# Designing a nanobody against a thioredoxin

The target was thioredoxin from Candidatus Melainabacteria bacterium.

Target sequence: MYNIFMITKLDEKNFDEYTKSGLKVVEFFAEWCGYCKMQKPILEEMEKVNIGQIDAEKSPSIARKFNINGFPTMIIMKNGSEVDRLVGFHSKYDIMSVVMKYLK

Starting nanobody, with both chains numbered sequentially: QVQLVESGGGLVQAGDSLRLSCAASGRTFDAGSMGWFRQAPGKERERVASIFLIDGSIDYADSVKGRFTISRDNAKRTLYLQMNTLKPEDTAVYYCAADNLYGGYYWGQGTQVTVSS

Co-folded model of the target and the binder:
Amino acid sequence: MYNIFMITKLDEKNFDEYTKSGLKVVEFFAEWCGYCKMQKPILEEMEKVNIGQIDAEKSPSIARKFNINGFPTMIIMKNGSEVDRLVGFHSKYDIMSVVMKYLK
Amino acid sequence: QVQLVESGGGLVQAGDSLRLSCAASGRTFDAGSMGWFRQAPGKERERVASIFLIDGSIDYADSVKGRFTISRDNAKRTLYLQMNTLKPEDTAVYYCAADNLYGGYYWGQGTQVTVSS
């Protein structure tokens, strides 16, 4: 039950508040993107990580701010700043391996 | 290397039908998405139709719903767009596209469709 509440839908209204603190994984996706559709169940299975998802086509100014040029793209945010990124489709283990570099 | 080659465009009259083909090489049709996009002069490229290759789910732009049908032949590695009841507003260069697992897209060179009134 508790791990299914870690994915937050982001848009321009809540992006800054969500990302300003803590360690977050922010996935930029597009609706027609097939590998984004394949990525979604992997993200839903992840535990002990806070995940936000944002539609880059509905929030293009945010996508431009982060120079999003491919989908999916996962930005690792720590206290409001990008510290790493993963471009393309990634396994649960690849994502967690990157996230763990920034846990203390 | 993946290549996408469109064919089947041409000049037709309003109300006619055309069938576009996209021959894909260098990949299989078992993951990701493929789709058709179009760009009219002076306009941005827009999605026309797409198919998620794993489960076959299809999405159409509202402007073509009921008139256009996307389909595929996995053995021939070919994507199709059947365009019925064509209108002058459908005039555009039509592009085949596919996503990849590295976050990028492959695009064809495009095929011109011109619908005269």

All the structures and binding effects here, however plausible, were computed rather than measured.

## 1. F52Y and A98V

We begin with F52Y in CDR2 and A98V in CDR3, which were predicted to be deleterious against our first reference, the starting nanobody. The binder's Phe52 had rested on a target helix, against Gly34, Lys37 and Met38. Tyrosine lost Met38, perhaps because its hydroxyl suited this greasy patch poorly. Position 98 made no consistent contact either way.

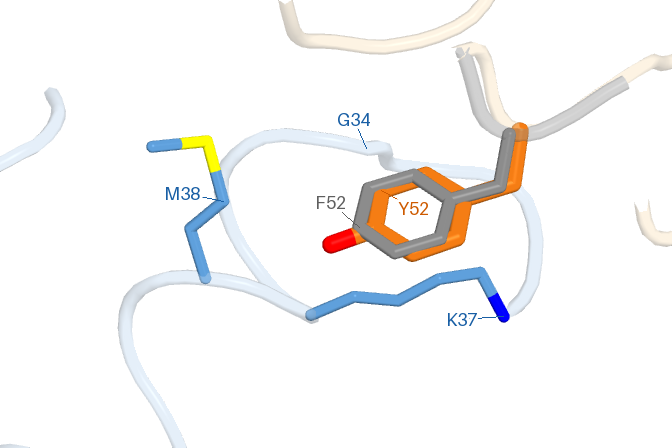
F52Y beside target Gly34, Lys37 and Met38, with the old side chain gray, the new one orange and the target's residues blue. These views use one predicted model apiece and draw its polar contacts as dashes; the description keeps to bonds found in a majority of the models.

## 2. N100F and L101W

Next came N100F and L101W in CDR3, predicted to be strongly deleterious. The binder's Asn100 had grazed target Tyr35, while phenylalanine found no lasting partner. Leu101 had packed against Tyr35 and formed a backbone hydrogen bond with target Phe89. Tryptophan reached Tyr35, Gly88 and Phe89 but lost that bond, and the whole binder shifted. The added bulk may have unseated the loop.

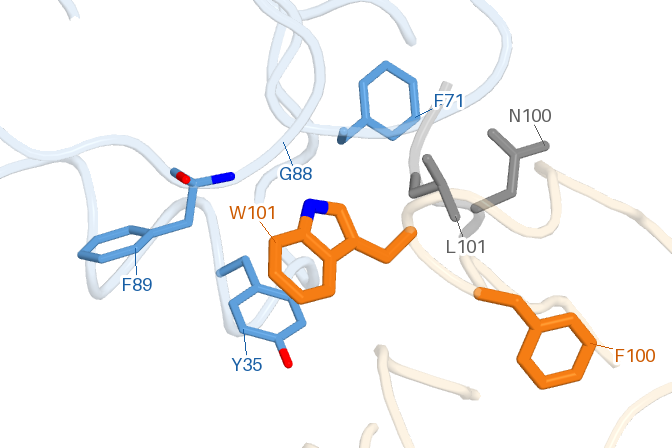
L101W and N100F near target Tyr35, Phe71, Gly88 and Phe89, with the old binder laid onto the new pose.

## 3. A98W and Y105M

For A98W and Y105M, also in CDR3, the prediction was again strongly deleterious. The binder's Ala98 had no regular partner, but Tyr105 had lain against target Trp32 and Phe71. Removing that ring could have been costly, as could fitting in a tryptophan. With no reliable pose for this design, we could not tell.

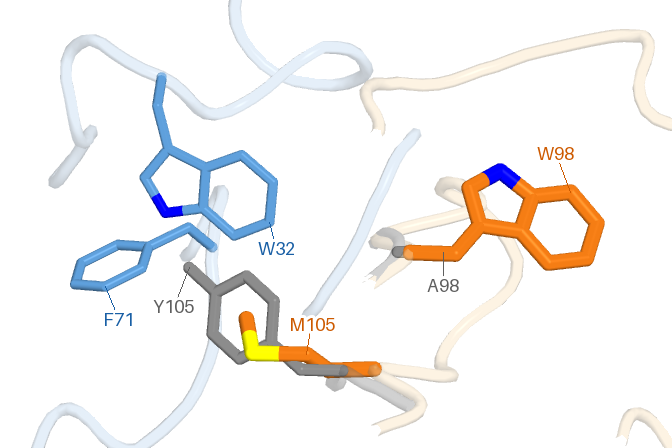
Y105M and A98W near target Trp32 and Phe71, with the variant laid onto the earlier design's pose.

## 4. F52Q and G103H

Combining F52Q with G103H in CDR3 was predicted to be highly deleterious. The binder's Phe52 had covered the target helix, and Gly103 had hydrogen-bonded to target Phe71, backbone to backbone. Such a close approach may leave little room for a side chain, though this design's placement was too uncertain to show it.

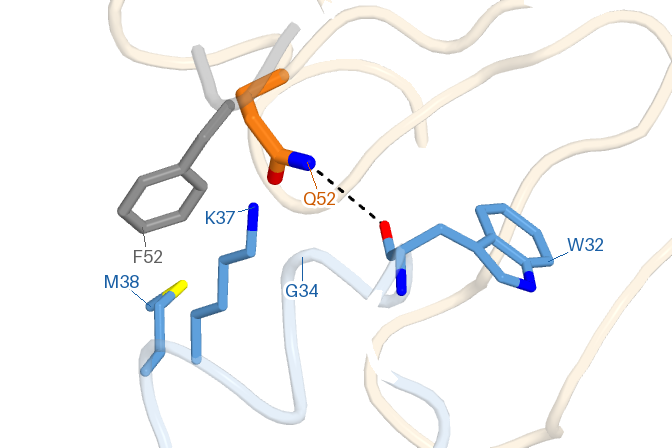
F52Q beside target Trp32, Gly34, Lys37 and Met38.

## 5. G32A and Y105F

G32A in CDR1, together with Y105F, was predicted to be beneficial. The binder's Gly32 had only brushed the helix, whereas alanine packed against target Gly34 and Tyr35, its methyl plausibly filling a small gap. Phe105 kept the contacts with target Trp32 and Phe71, so the hydroxyl seemed dispensable.

Elsewhere, binder Asp30 gained a backbone hydrogen bond to target Tyr35 and Leu101 packed against target Phe89, while binder Ala31 and Ile54 left Met38. We carried both substitutions forward as the new reference, without knowing which mattered more.

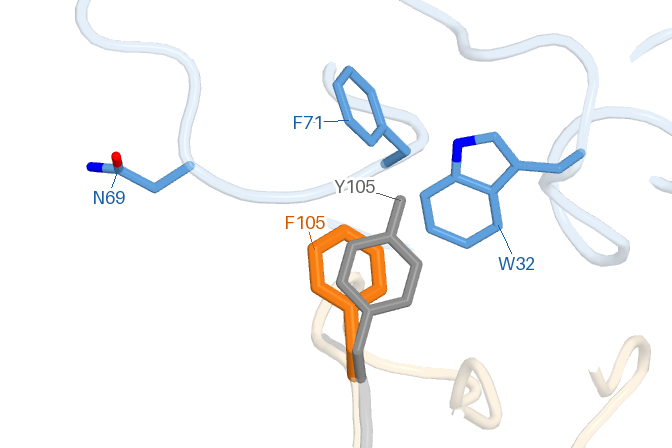
Y105F beside target Trp32, Asn69 and Phe71.

## 6. D30Q and F52Q

The pairing of D30Q in CDR1 with F52Q was predicted to be deleterious. Binder position 30 kept its backbone hydrogen bond to target Tyr35. Gln52 stayed against target Lys37 and bonded to the backbone of Trp32, but gave up Gly34 and Met38. Although binder Ile54 returned to Met38, a polar amide was probably a poor exchange for the ring.

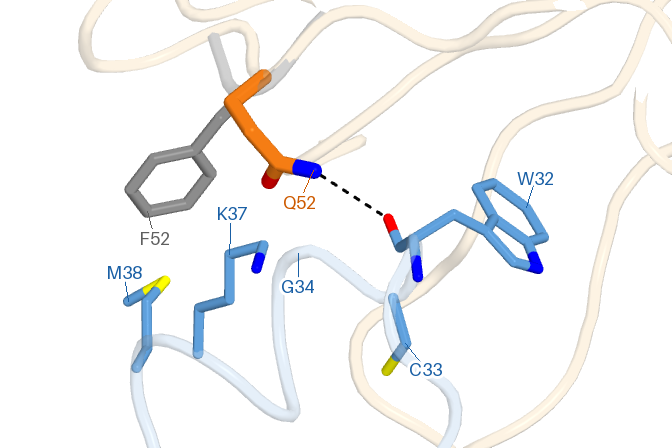
F52Q among target Trp32, Cys33, Gly34, Lys37 and Met38.

## 7. S50K and D99E

With S50K in CDR2 and D99E in CDR3 came a strongly deleterious prediction. The binder's Ser50 had scarcely reached target Trp32; lysine packed against it and bonded to its backbone. Glu99 kept aspartate's hydrogen bonds to the backbone of target Gly34 and Tyr35, and added contact with Cys33.

But look at what happened in CDR1. Binder Ser33 lost its bonds to target Trp32 and Gly34, and Asp30 lost its bond to Tyr35. The longer side chains may have displaced that loop, at a cost that new contacts, including a salt bridge from binder Arg47 to target Glu57, did not repay.

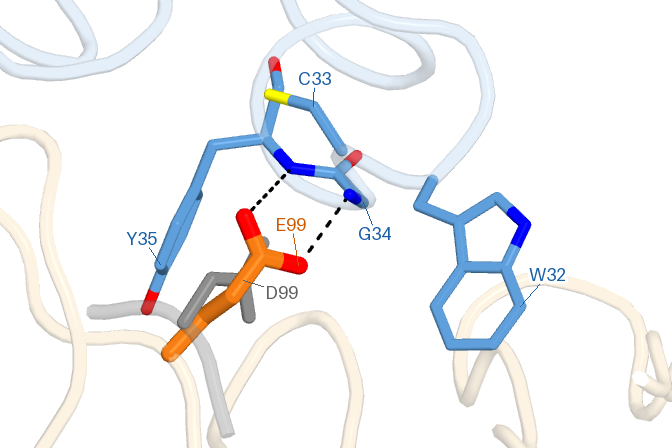
D99E beside target Trp32, Cys33, Gly34 and Tyr35.

## 8. F52Y and G103W

F52Y returned alongside G103W, and the predicted effect was severely deleterious. No trustworthy pose emerged. The substitutions altered the binder's ring on target Met38 and put a very large side chain where its backbone had met target Phe71, so crowding was one possible cause.

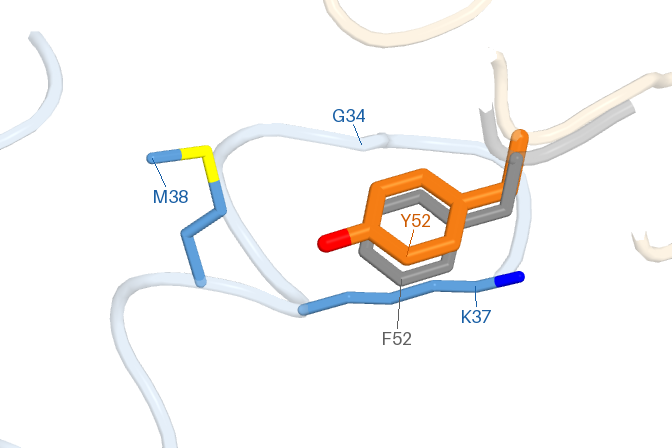
F52Y beside target Gly34, Lys37 and Met38.

## 9. S33D and F105W

S33D in CDR1 and F105W were predicted to be strongly deleterious, again without a dependable pose. The binder's Ser33 had bonded to the backbone of target Trp32 and Gly34. A serine hydroxyl can both donate and accept hydrogen bonds, while charged aspartate only accepts them. Tryptophan may also have outgrown the space beside target Trp32 and Phe71.

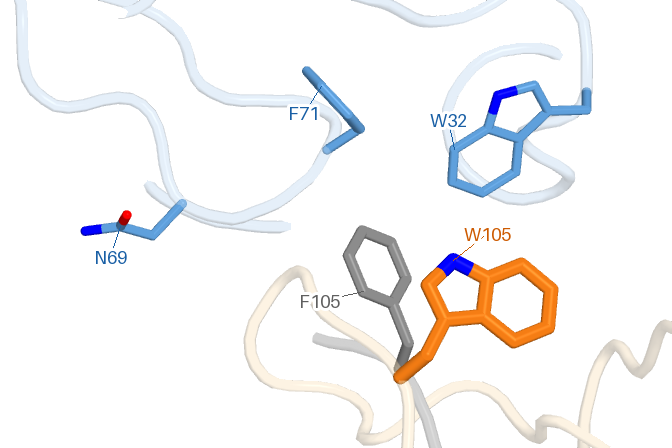
F105W beside target Trp32, Asn69 and Phe71.

## 10. L101K and G104P

The prediction for L101K and G104P, both in CDR3, was beneficial. Like leucine, the binder's Lys101 packed against target Tyr35 and Phe89 and kept the backbone bond to Phe89. Lysine's long hydrocarbon stem can lie on aromatic rings while its charge stays in water.

Binder Gly104 had made no sustained contact, whereas proline lightly touched target Asn69, Gly70 and Phe71 and may have stiffened the loop. Its neighbor Phe105 also reached target Cys33. This design became the reference, with the credit belonging to the pair.

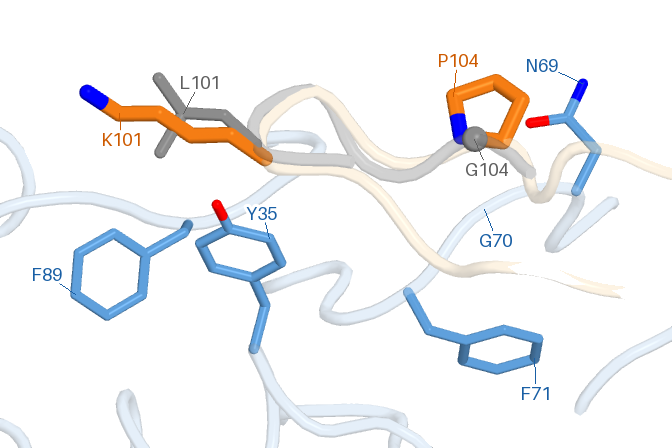
L101K and G104P near target Tyr35, Asn69, Gly70, Phe71 and Phe89.

## 11. S33I and D99E

Putting S33I with D99E was predicted to be highly deleterious. The binder's Ser33 and Asp99 had both bonded to the target backbone at the start of the helix. Isoleucine has no hydroxyl to offer, and glutamate holds its charge farther out. Either could have mattered, but the pose was too doubtful to say.

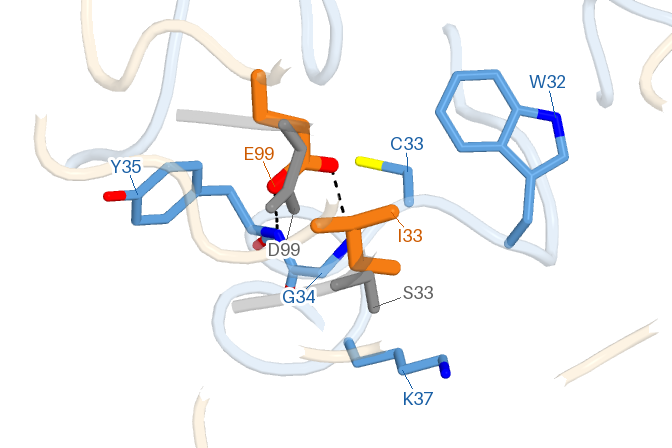
D99E and S33I near target Trp32, Cys33, Gly34, Tyr35 and Lys37.

## 12. G103H and F105L

G103H and F105L likewise drew a strongly deleterious prediction. Binder His103 lost glycine's backbone bond to target Phe71 and made no other stable contact. Leu105 kept target Trp32 and Phe71 and gained a backbone bond to Asn69, but lost Cys33, and binder Ala97 came off Trp32. The loop apparently could no longer lie as closely.

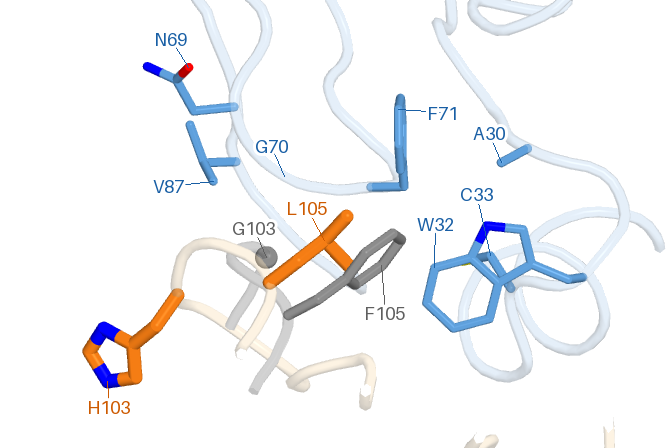
F105L and G103H near target Ala30, Trp32, Cys33, Asn69, Gly70, Phe71 and Val87.

## 13. A97I and Y102W

We then enlarged CDR3 residues with A97I and Y102W, a design predicted to be deleterious. Binder position 97 still packed against target Trp32, position 102 still skimmed target Val87 and Gly88, and binder Asp99 gained contact with Trp32. The contacts did not explain this result.

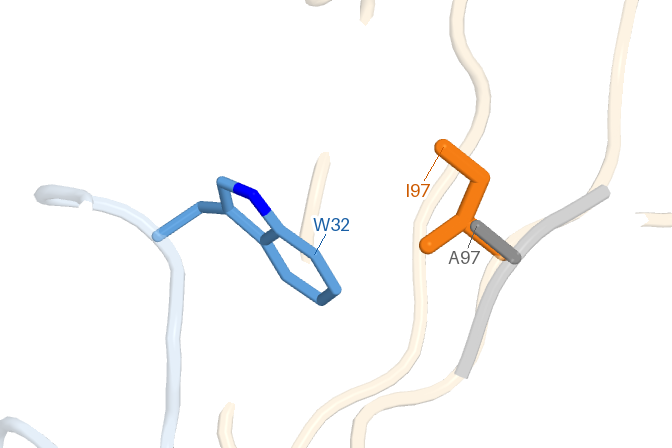
A97I beside target Trp32.

## 14. N100S and Y102Q

N100S and Y102Q were predicted to be beneficial. The contacts of both binder residues remained marginal: position 100 with target Tyr35 and Phe71, and position 102 with Val87 and Gly88. Binder Phe105, however, now reached target Ala30. Smaller polar residues may have let the loop settle, though the contacts offered little evidence. Both substitutions passed into the new reference.

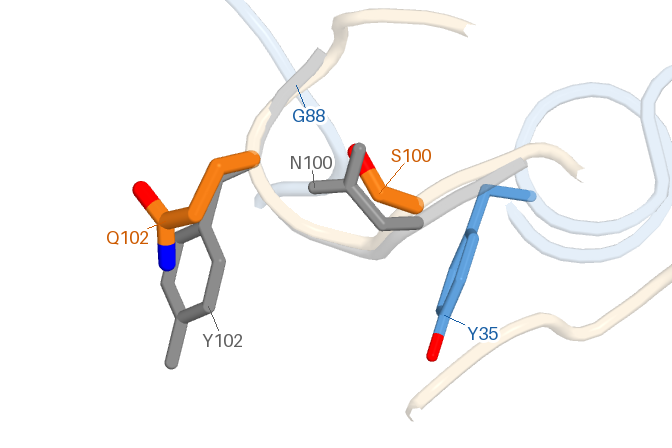
N100S and Y102Q near target Tyr35 and Gly88.

## 15. D99Y and F105I

A severely deleterious effect was predicted for D99Y with F105I, and the binder could not be placed reliably. Its Asp99 had bonded to target Gly34 and Tyr35, where a helix's exposed backbone amides typically welcome a negative charge. Tyrosine removed that charge. Branched isoleucine may also have been a poor match for the flat Phe105 against target Ala30, Trp32, Cys33 and Phe71.

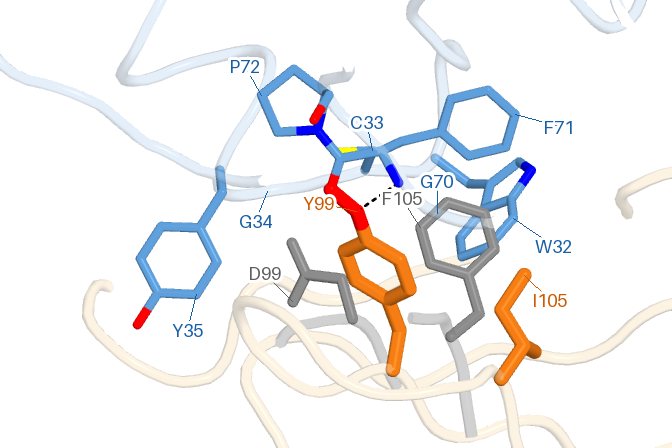
D99Y and F105I near target Trp32, Cys33, Gly34, Tyr35, Gly70, Phe71 and Pro72.

## 16. A98M and Q102T

A98M and Q102T were predicted to be neutral, and the reference stood. Before and after, binder position 98 only grazed target Trp32, and position 102 only grazed Val87 and Gly88. Such peripheral positions seemed to allow some latitude.

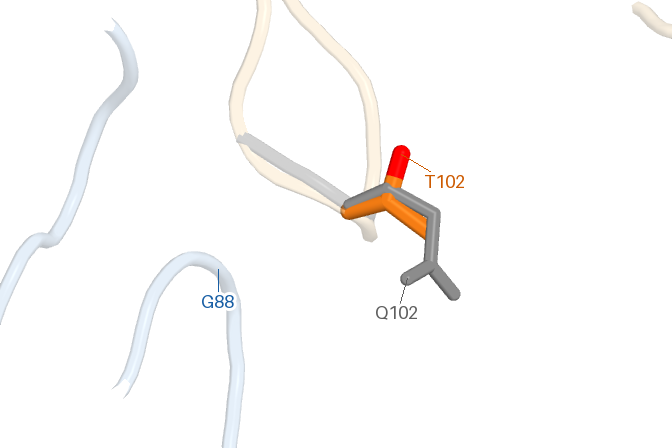
Q102T beside target Gly88.

## 17. G103R and F105W

For G103R with F105W, the predicted outcome was strongly deleterious. Arginine, like histidine before it, lost the backbone bond to target Phe71. Binder Trp105 kept target Trp32 and Phe71 but, despite its size, lost Ala30 and Cys33. Binder Gln102 found the backbone of target Phe89, while Phe52 left target Met38 and Ala97 left Trp32. The extra bulk may have pried the surfaces apart.

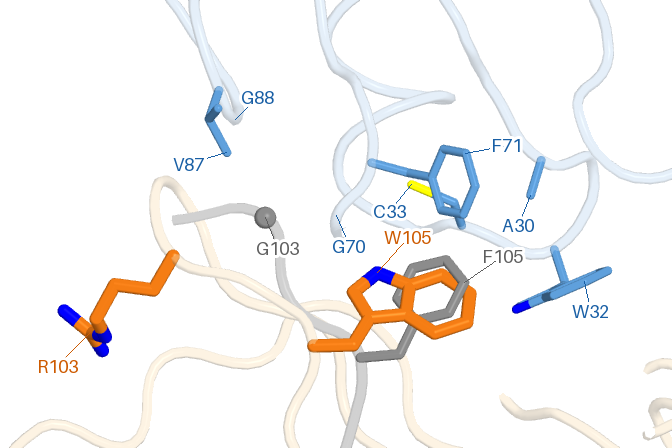
F105W and G103R near target Ala30, Trp32, Cys33, Gly70, Phe71, Val87 and Gly88.

## 18. A32N and D99R

A32N and D99R were predicted to be highly deleterious, with no credible pose. The binder's Ala32 and Asp99 had both met target Gly34 and Tyr35. Asparagine may have overfilled the methyl's space, and arginine brought a long, positive side chain to a helix end that probably preferred a short, negative one.

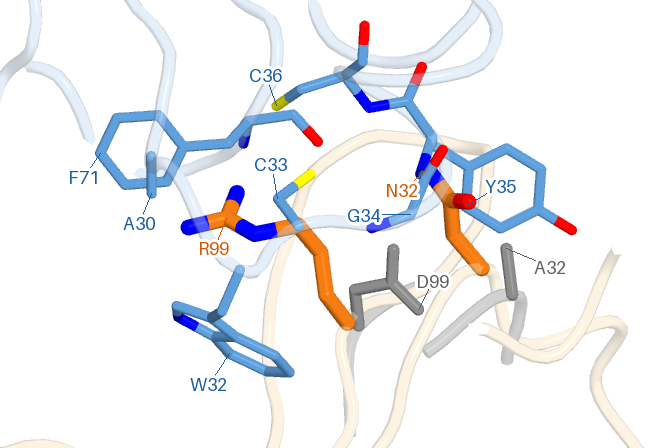
D99R and A32N near target Ala30, Trp32, Cys33, Gly34, Tyr35, Cys36 and Phe71, with the variant laid onto the earlier design's pose.

## What this target wanted from a binder

The best design overall was design 14, carrying G32A, N100S, L101K, Y102Q, G104P and Y105F. Together they were predicted to be strongly beneficial relative to the start, with a confidently modelled interface.

Final sequence: QVQLVESGGGLVQAGDSLRLSCAASGRTFDAASMGWFRQAPGKERERVASIFLIDGSIDYADSVKGRFTISRDNAKRTLYLQMNTLKPEDTAVYYCAADSKQGPFYWGQGTQVTVSS

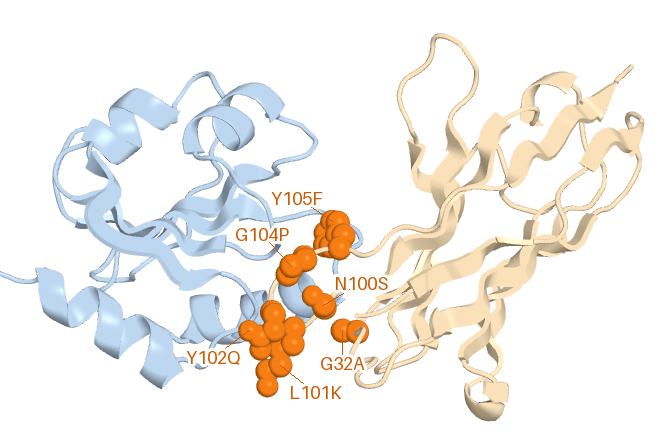
The whole final complex, with the target pale blue, the binder pale orange and the side chains that differ from the start as orange spheres.

Because substitutions came in pairs, our lessons about single positions were inferences. At the start of the target helix, the predictions favored short binder side chains: Ser33 and Asp99 for hydrogen bonds to the backbone, and Ala32 for close packing, with the backbone of Asp30 bonding to target Tyr35.

On the hydrophobic surfaces, they favored phenylalanine at binder position 52, over target Gly34, Lys37 and Met38, and at 105, against target Ala30, Trp32, Cys33 and Phe71. Binder Ala97 and the framework residues Phe37 and Arg47 completed the packing around target Trp32.

Along CDR3, they favored keeping the backbone bonds from Gly103 to target Phe71 and from Lys101 to target Phe89, with proline at 104 and modest polar residues at 100 and 102. They disfavored every design that replaced binder Ser33, Phe52, Asp99 or Gly103, and every one that introduced a tryptophan into CDR3. The changes to avoid were those that added bulk or new contacts at the expense of the hydrogen bonds to the target's backbone.